Substitutions in a nanobody designed against phosphatase NudJ

Target, phosphatase NudJ: MKIERERPYLAIYCIVRNGDKVLMLQRSNTGYADGKWSFPAGHVDEGESLTCAASRELKEETGLDLAQSDWIFRTIMHRRTADRRIIDVFMEATNWQGRPVNTEPYKCSALEFISPANASIELVDYITPVFHSLSENVVENYLEWGWGNNND

Starting nanobody, numbered sequentially along the chain: QVQLQESGGGLVQAGGSLRLSCAASGQTFSNYIFGWFRQAPGKEREFVALINIDPDNTYYADSVQGRFTISRDNAETTVYLQMNSLKPEDTAVYYCAAVRSDPDDPSADFKYWGQGTQVTVSS

Predicted complex (target, then binder):
């Protein structure tokens, strides 16, 4: 008899600050949460470290070019949905330079720096606690979402 | 898990028309977002057109807007690209791509790709 082990999906989220604002993209033509804002993000590919995935996704979505050493850890979210479990890892960029551009306009309608204190921004729901925490210099290192807790 | 096979490429004179087909096999066709991309020699692959789960919801690159039309037929599990008013600049290998509409996917990156079909537009 085999014991089945959890095999969650792994996703990386890129936090890029410019002063007191954070780089956000607006989803479009993705079939989920279109019109909502999120960080630049994507899946971690097979054989890829978290910092490699962060640099790759940021480059693919914004054109910004960061080395793997330019990331620091912020938060892990253990997220449950109807049919899967996900580990969402949020990493923050250090010492980045350049001007971000919307490189994938077919799935991203806007790319903007937005204040974490902005109460009217419409976010992908599980992004919300992470985004707003960035206005307070206090970041919870571990969050759960979808396990029956409200406001995770 | 979906497999994609393009067809309908070929040689056509400038100003002409061509229709590409992308046959999909495997899992539930209706849950996928489809796109067409193209790659000319020595250039990076570029976006051409996208069709959402709702077939009326489409998006086009500026360079093809008004000339190309993407469509899908869920019964035939096929995506089409109708290309009109073709220009030599449209010469490329055209790839069909798919991604499952997935509420948990943060980036919705196209995951499944066909082998490509050559389109050559002579001047």
């Amino acid at each position: 008899m085999k014991i089945e082990r959890e095999r969650p999906y792994l996703a990386i989220y890129c936090i890029v600050r410019n002063g007191d604002k954070v780089l956000m993209l607006q989803r479009s033509n993705t079939g989920y949460a279109d019109g909502k804002w999120s960080f630049p993000a994507g899946h971690v590919d097979e054989g890829e470290s978290l910092t490699c995935a962060a640099s790759r996704e940021l480059k693919e979505e914004t054109g910004l070019d960061l080395a793997q050493s330019d990331w620091i850890f912020r938060t892990i979210m253990h997220r449950r949905t109807a049919d899967r479990r996900i580990i969402d890892v949020f990493m923050e960029a250090t010492n980045w330079q350049g001007r971000p551009v919307n490189t994938e306009p077919y799935k991203c309608s806007a790319l903007e720096f937005i204040s974490p204190a902005n109460a009217s921004i419409e976010l992908v729901d599980y992004i919300t606690p992470v985004f707003h925490s960035l206005s307070e210099n206090v970041v919870e290192n571990y969050l759960e979402w979808g396990w029956g807790n409200n406001n995770d | 898990q979906v497999q994609l096979q393009e067809s309908g490429g070929g040689l056509v004179q400038a100003g002409g028309s061509l229709r590409l087909s992308c046959a999909a096999s495997g899992q539930t066709f209706s849950n996928y977002i489809f796109g067409w991309f193209r790659q000319a020699p020595g250039k990076e692959r570029e976006f051409v057109a996208l069709i959402n789960i709702d077939p009326d919801n489409t998006y086009y690159a500026d360079s093809v807007q008004g000339r190309f039309t993407i469509s899908r037929d869920n019964a035939e599990t096929t995506v089409y690209l109708q290309m009109n008013s073709l220009k030599p600049e449209d010469t490329a290998v055209y790839y069909c791509a798919a991604v499952r509409s997935d509420p948990d996917d943060p980036s919705a990156d196209f995951k499944y790709w066909g082998q490509g079909t050559q389109v050559t537009v002579s001047s």

All structures and binding effects were computed, not measured.

The first variant combined Y59→W, P103→L, A108→N and F110→L. Y59 in CDR2 had rested against target P105 and Y106, while P103, A108 and F110 in CDR3 had met target Y32, T30 and Y106, respectively. Should the binder carry these substitutions, the prediction ran, its affinity would fall sharply. No reliable complex emerged, so the cause could not be traced.

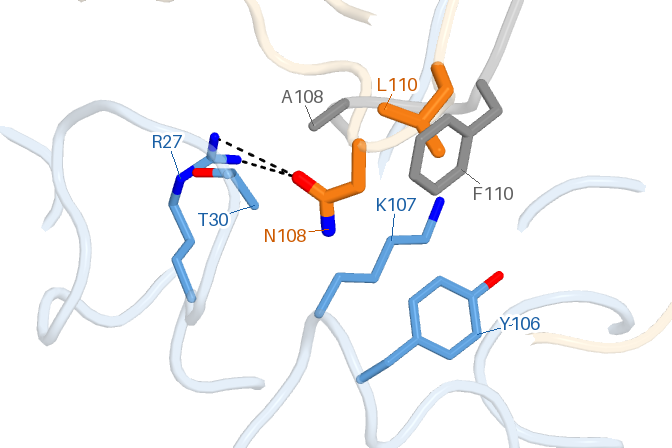
A108→N and F110→L, with old side chains in gray, new ones in orange and target R27, T30, Y106 and K107 in blue. Only one of the repeated predictions is pictured each time, with dashes for its possible hydrogen bonds; a bond that most other predictions lack is treated as absent in the text.

The second variant carried L50→S, P103→I, A108→N and D109→Y. Besides the contacts with target Y32 and T30, it involved CDR2's L50, which lay against target N29, and D109, which formed a salt bridge with target K107 amid several glutamates. Under these substitutions, predicted affinity went down steeply. The binder could not be placed with confidence, though losing the charge that paired with K107 may have contributed.

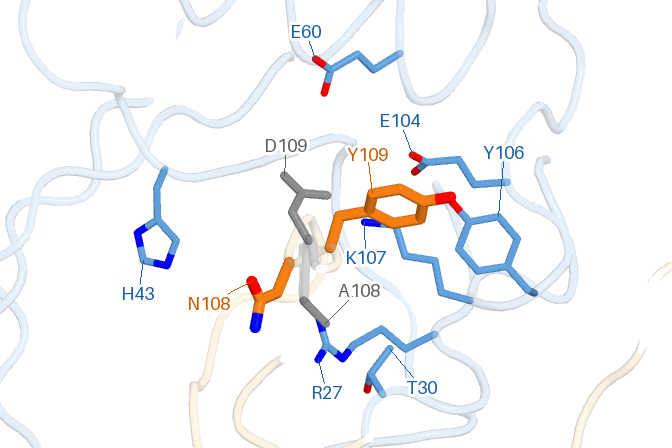
D109→Y and A108→N, overlaid on the parent's pose, near target T30, E60, E104 and K107.

Next came Y59→K, S101→Y, S107→A and A108→Y. S101 had hydrogen-bonded to the backbone of target G31, and S107 through its own backbone to target K107. The result was likely a far poorer binder than the parent sequence. Its binding geometry was uncertain, but tyrosines may have been too bulky for two closely held CDR3 positions.

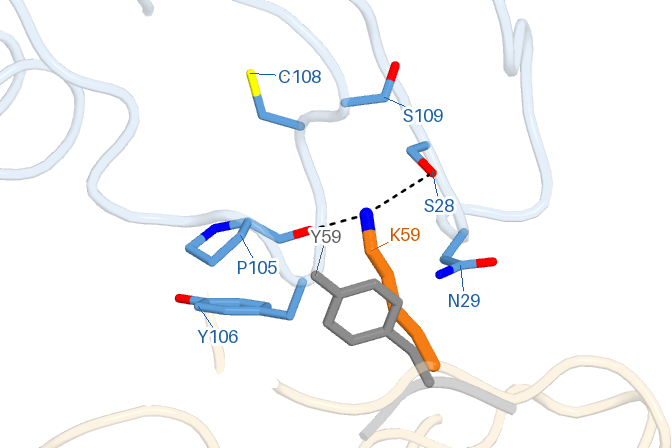
Y59→K beside target N29, P105 and Y106.

Y59→Q was then paired with D104→N. In CDR3, D104 had made salt bridges with target R79 and R84 and a hydrogen bond to T81. As a result of the pair, much of the predicted affinity was lost. No dependable structure was available to show whether the missing ring or the missing charge mattered more.

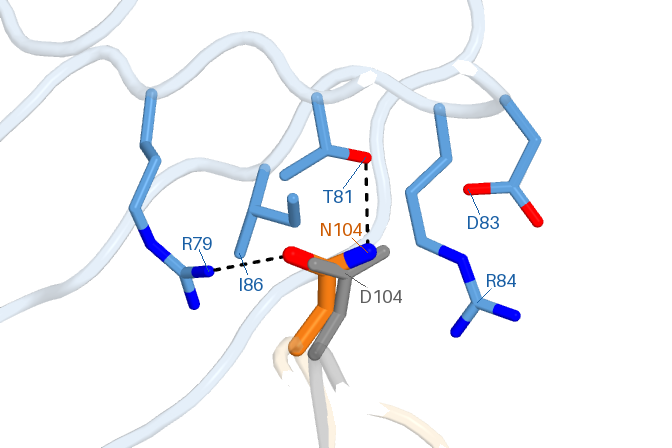
D104→N among target R79, T81, D83 and R84.

V99→H and D102→S changed two CDR3 residues, a valine with no stable target contact and an aspartate paired with target R84. The computed verdict was beneficial, and this variant became the parent sequence. H99 hydrogen-bonded to the backbone of target T30, while S102 only grazed target Y32 and R84, and binder D104 lost its bridge to target R79. The new bond may have outweighed the lost salt bridges, which often contribute little when exposed to water.

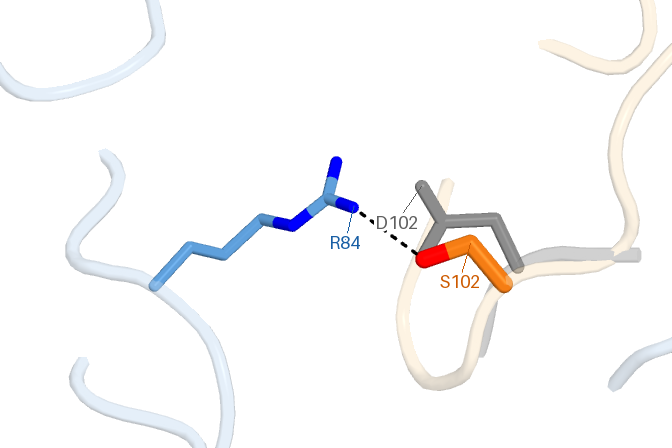
D102→S beside target R84.

The following variant carried Y59→R, S102→E, D104→P and D105→N. In the parent, D104 leaned on target T81, and D105 hydrogen-bonded to target H43 and, through its backbone, to R27. Probably, these substitutions left the binder holding the target far less tightly, as modelled. No trustworthy arrangement was found, although proline may have distorted CDR3, and the ring at 59 was again absent.

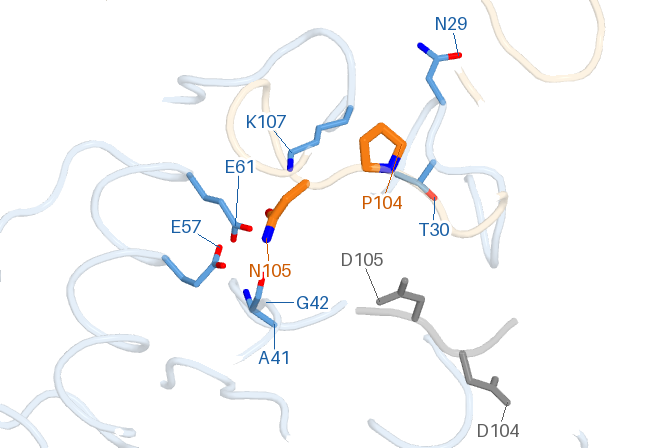
D104→P and D105→N, overlaid on the parent's pose, with target T30, G42, E57 and K107.

N57→S and P103→N altered a CDR2 residue that brushed target N29 and the proline against target Y32. With the binder carrying both, affinity was predicted to rise, and both were kept. S57 remained marginal, whereas N103 retained Y32, reached target T81 and made a backbone hydrogen bond to target R79. Removing the proline ring may have let the loop settle closer, though that substitution was not tested alone.

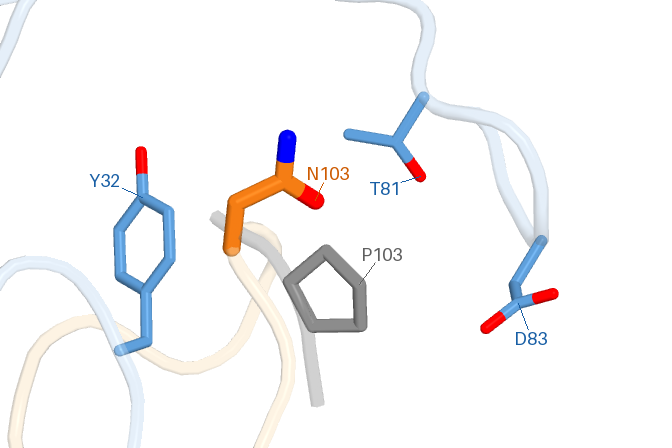
P103→N with target Y32, T81 and D83.

I33→L in CDR1 and S101→R in CDR3 replaced residues lying against target T30 and G31, respectively. Under this pair, computed affinity went down. Both contacts persisted, but binder N52 lost a hydrogen bond to target N29, suggesting that the reshaped side chains had shifted the binder along this target loop.

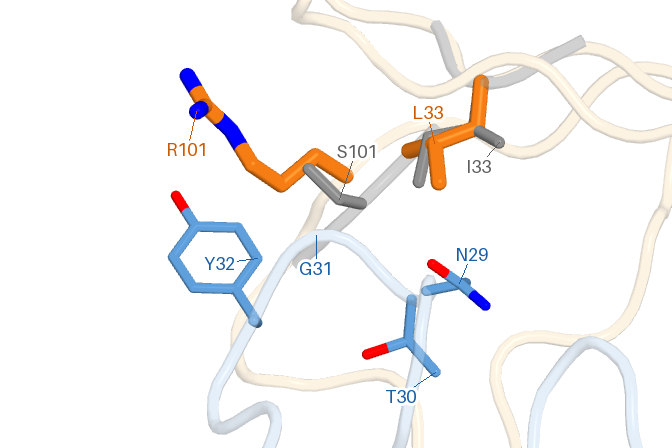
I33→L and S101→R along target N29, T30, G31 and Y32.

N52→H and S107→D changed that CDR2 asparagine and the serine whose backbone bound target K107. Together they made a likely poorer binder than the parent sequence, by prediction. H52 touched N29 without the hydrogen bond. D107 kept its backbone bond, met target G42 and bonded to the backbone of H43, but sat near target E57. Charge repulsion and the lost N29 bond plausibly outweighed those gains.

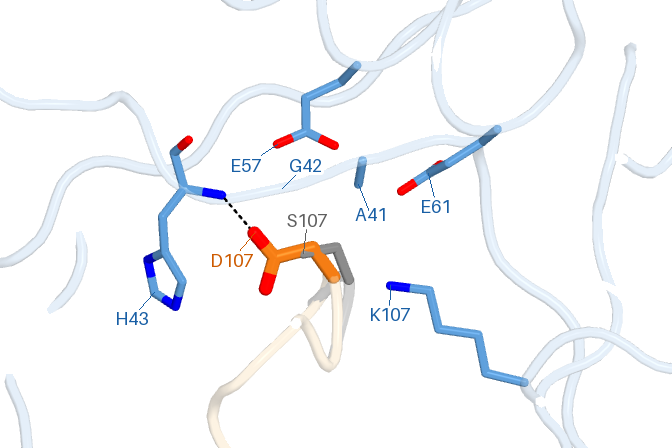
S107→D near target G42, H43, E57 and K107.

Y59→M came with D104→E. Y59 still covered target P105 and Y106, while D104 fitted against target T81, R84 and I86 and paired with R84's charge. As a result of these substitutions, modelled affinity was reduced. M59 held only Y106, and E104 lay against target Y32 and T81 with no salt bridge. Methionine may have been a poor stand-in for a flat ring, or glutamate too long for the aspartate's niche.

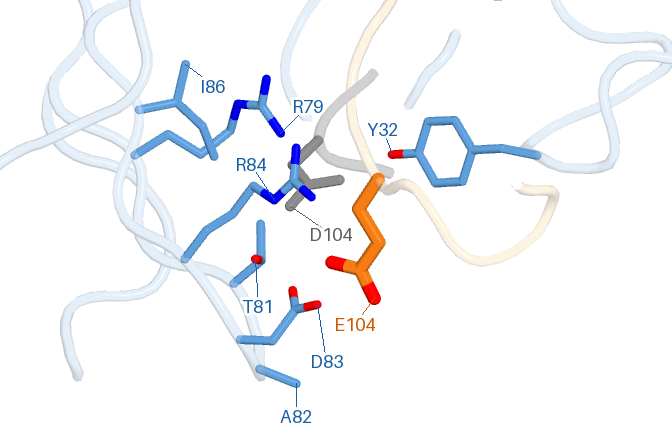
D104→E with target Y32, T81, R84 and I86.

Another variant combined I53→L, S102→Q, A108→G and K111→D. I53 in CDR2 and K111 in CDR3 had no lasting target contacts, S102 skimmed target Y32, and A108 sat on target T30. The predicted verdict was beneficial, and all four entered the parent sequence. Q102 hydrogen-bonded to target R84, G108 lightly touched target R27, T30 and K107, and L53 and D111 stayed unengaged. Binder D105 traded its bond to target H43 for a salt bridge with R27, and binder L50 reached target Y106. Glutamine's reach and the room left by glycine could both have helped.

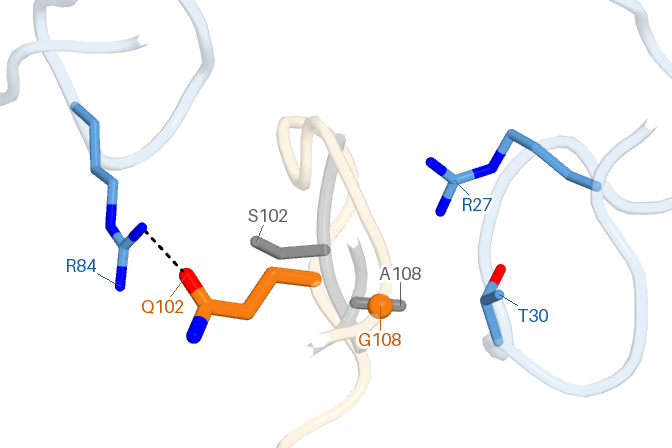
A108→G and S102→Q with target R27, T30 and R84.

N103→Y and D105→K replaced the asparagine now bonded through its backbone to target Y32 and the aspartate paired with target R27. The prediction was that they probably left the binder gripping less tightly. Y103 moved onto target R84, and K105 touched target H43 but kept only the backbone bond to R27. Binder H99 and S101 also lost their hydrogen bonds to the target backbone. Reversing the charge beside an arginine was a plausible cause.

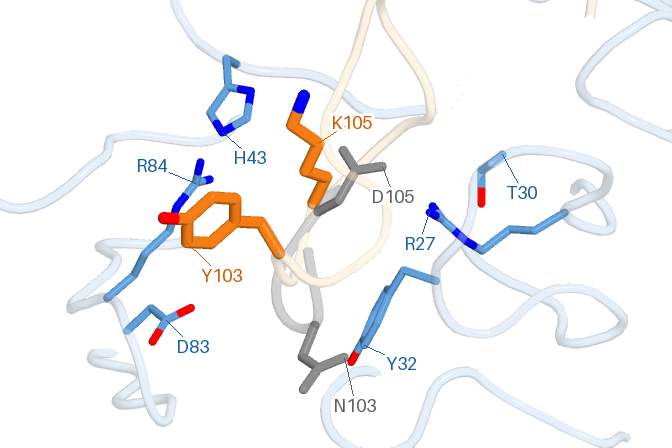
D105→K and N103→Y with target R27, Y32, H43 and R84.

L50→V and D105→H shortened the leucine spanning target N29 and Y106 and again replaced the partner of target R27. Should the binder carry both, its affinity was expected to fall greatly. V50 no longer reached Y106, H105 retained just the backbone bond, and binder N52 lost its bond to N29. Weakening two separate patches may explain the size of the drop.

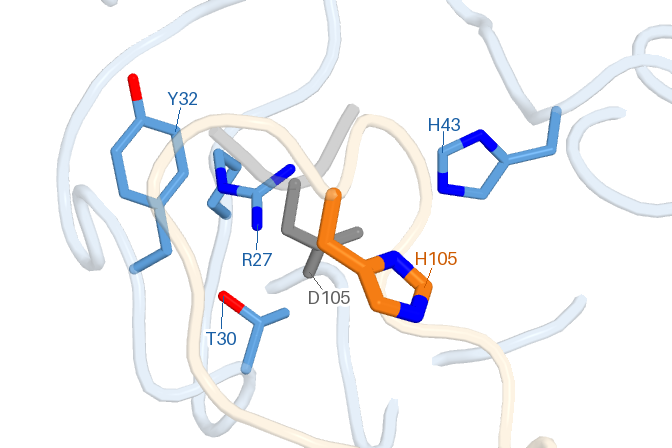
D105→H with target R27, T30, Y32 and H43.

S101→T and D104→G followed. S101 had hydrogen-bonded to the backbone of target G31, and D104 had engaged target T81, R84 and I86, including a salt bridge to R84. Under these substitutions, predicted affinity went up, and both were carried forward. T101 simply rested on G31, and G104 kept only a backbone bond to target R79, but binder Q102 now lay against R84 and hydrogen-bonded to target D83. The lost contacts made the gain hard to explain; perhaps glycine relaxed the turn while removing a negative charge near D83.

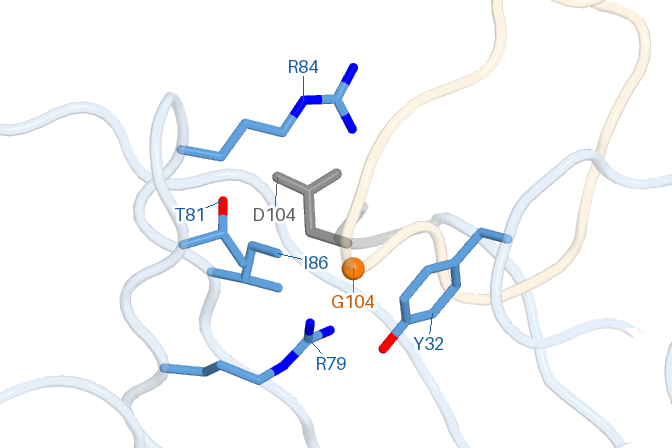
D104→G with target R79, T81, R84 and I86.

I33→P and D105→E changed the isoleucine on target T30 and lengthened the acid paired with target R27. The modelled result was likely a much poorer binder than the parent sequence. P33 made only glancing contact with target N29, T30 and G31. E105 bonded to target H43 and switched its salt bridge to R84, while binder S107 lost its bond to target K107. Keeping the charge apparently did not preserve the geometry, though the proline may have been equally responsible.

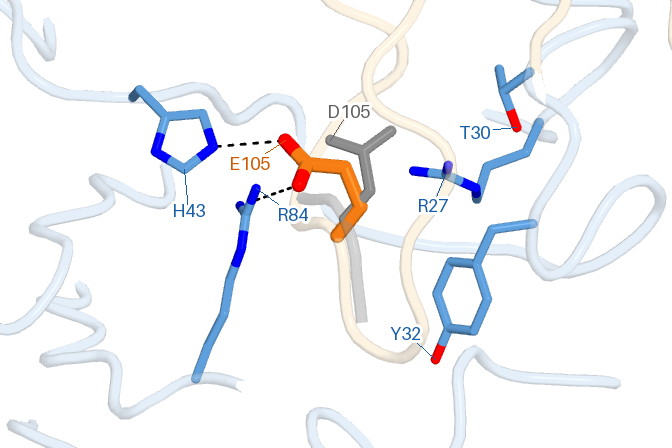
D105→E with target R27, H43 and R84.

The best design carried I53→L, N57→S, V99→H, S101→T, D102→Q, P103→N, D104→G, A108→G and K111→D. It was predicted to bind far better than the starting nanobody, with a confidently modelled interface.

Final sequence: QVQLQESGGGLVQAGGSLRLSCAASGQTFSNYIFGWFRQAPGKEREFVALINLDPDSTYYADSVQGRFTISRDNAETTVYLQMNSLKPEDTAVYYCAAHRTQNGDPSGDFDYWGQGTQVTVSS

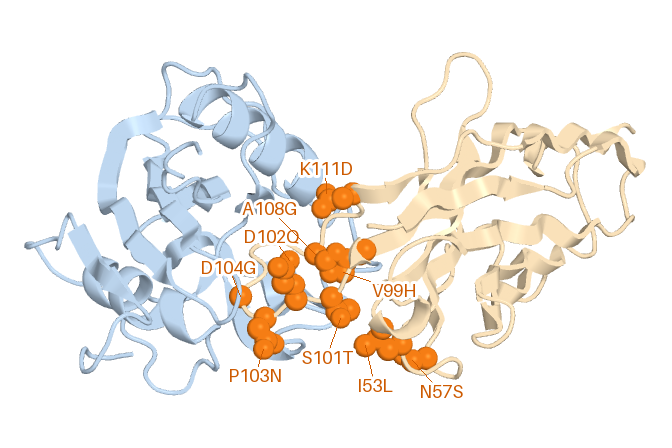
The final complex, with the target in pale blue, the binder in pale orange and side chains differing from the start as orange spheres.

The predictions favored a binder that surrounded target Y106 with aromatic and aliphatic side chains, namely framework F37 and F47 together with L50, Y59 and F110. They favored holding the target's N29 to G31 loop through packing by I33 and T101 and hydrogen bonds from N52 and H99. In CDR3, they favored aspartate at 105 for target R27, P106 against target A11 and H43, and S107 and D109 for target K107, along with neutral polar residues at 102 and 103 and glycine at 104 and 108.

Because substitutions always came in groups, each preference remained an inference. On that evidence, the changes to avoid in the binder were replacing Y59 or D105, even conservatively, shortening L50, adding large side chains at 101 or 108, and placing an acid at 107 beside target E57.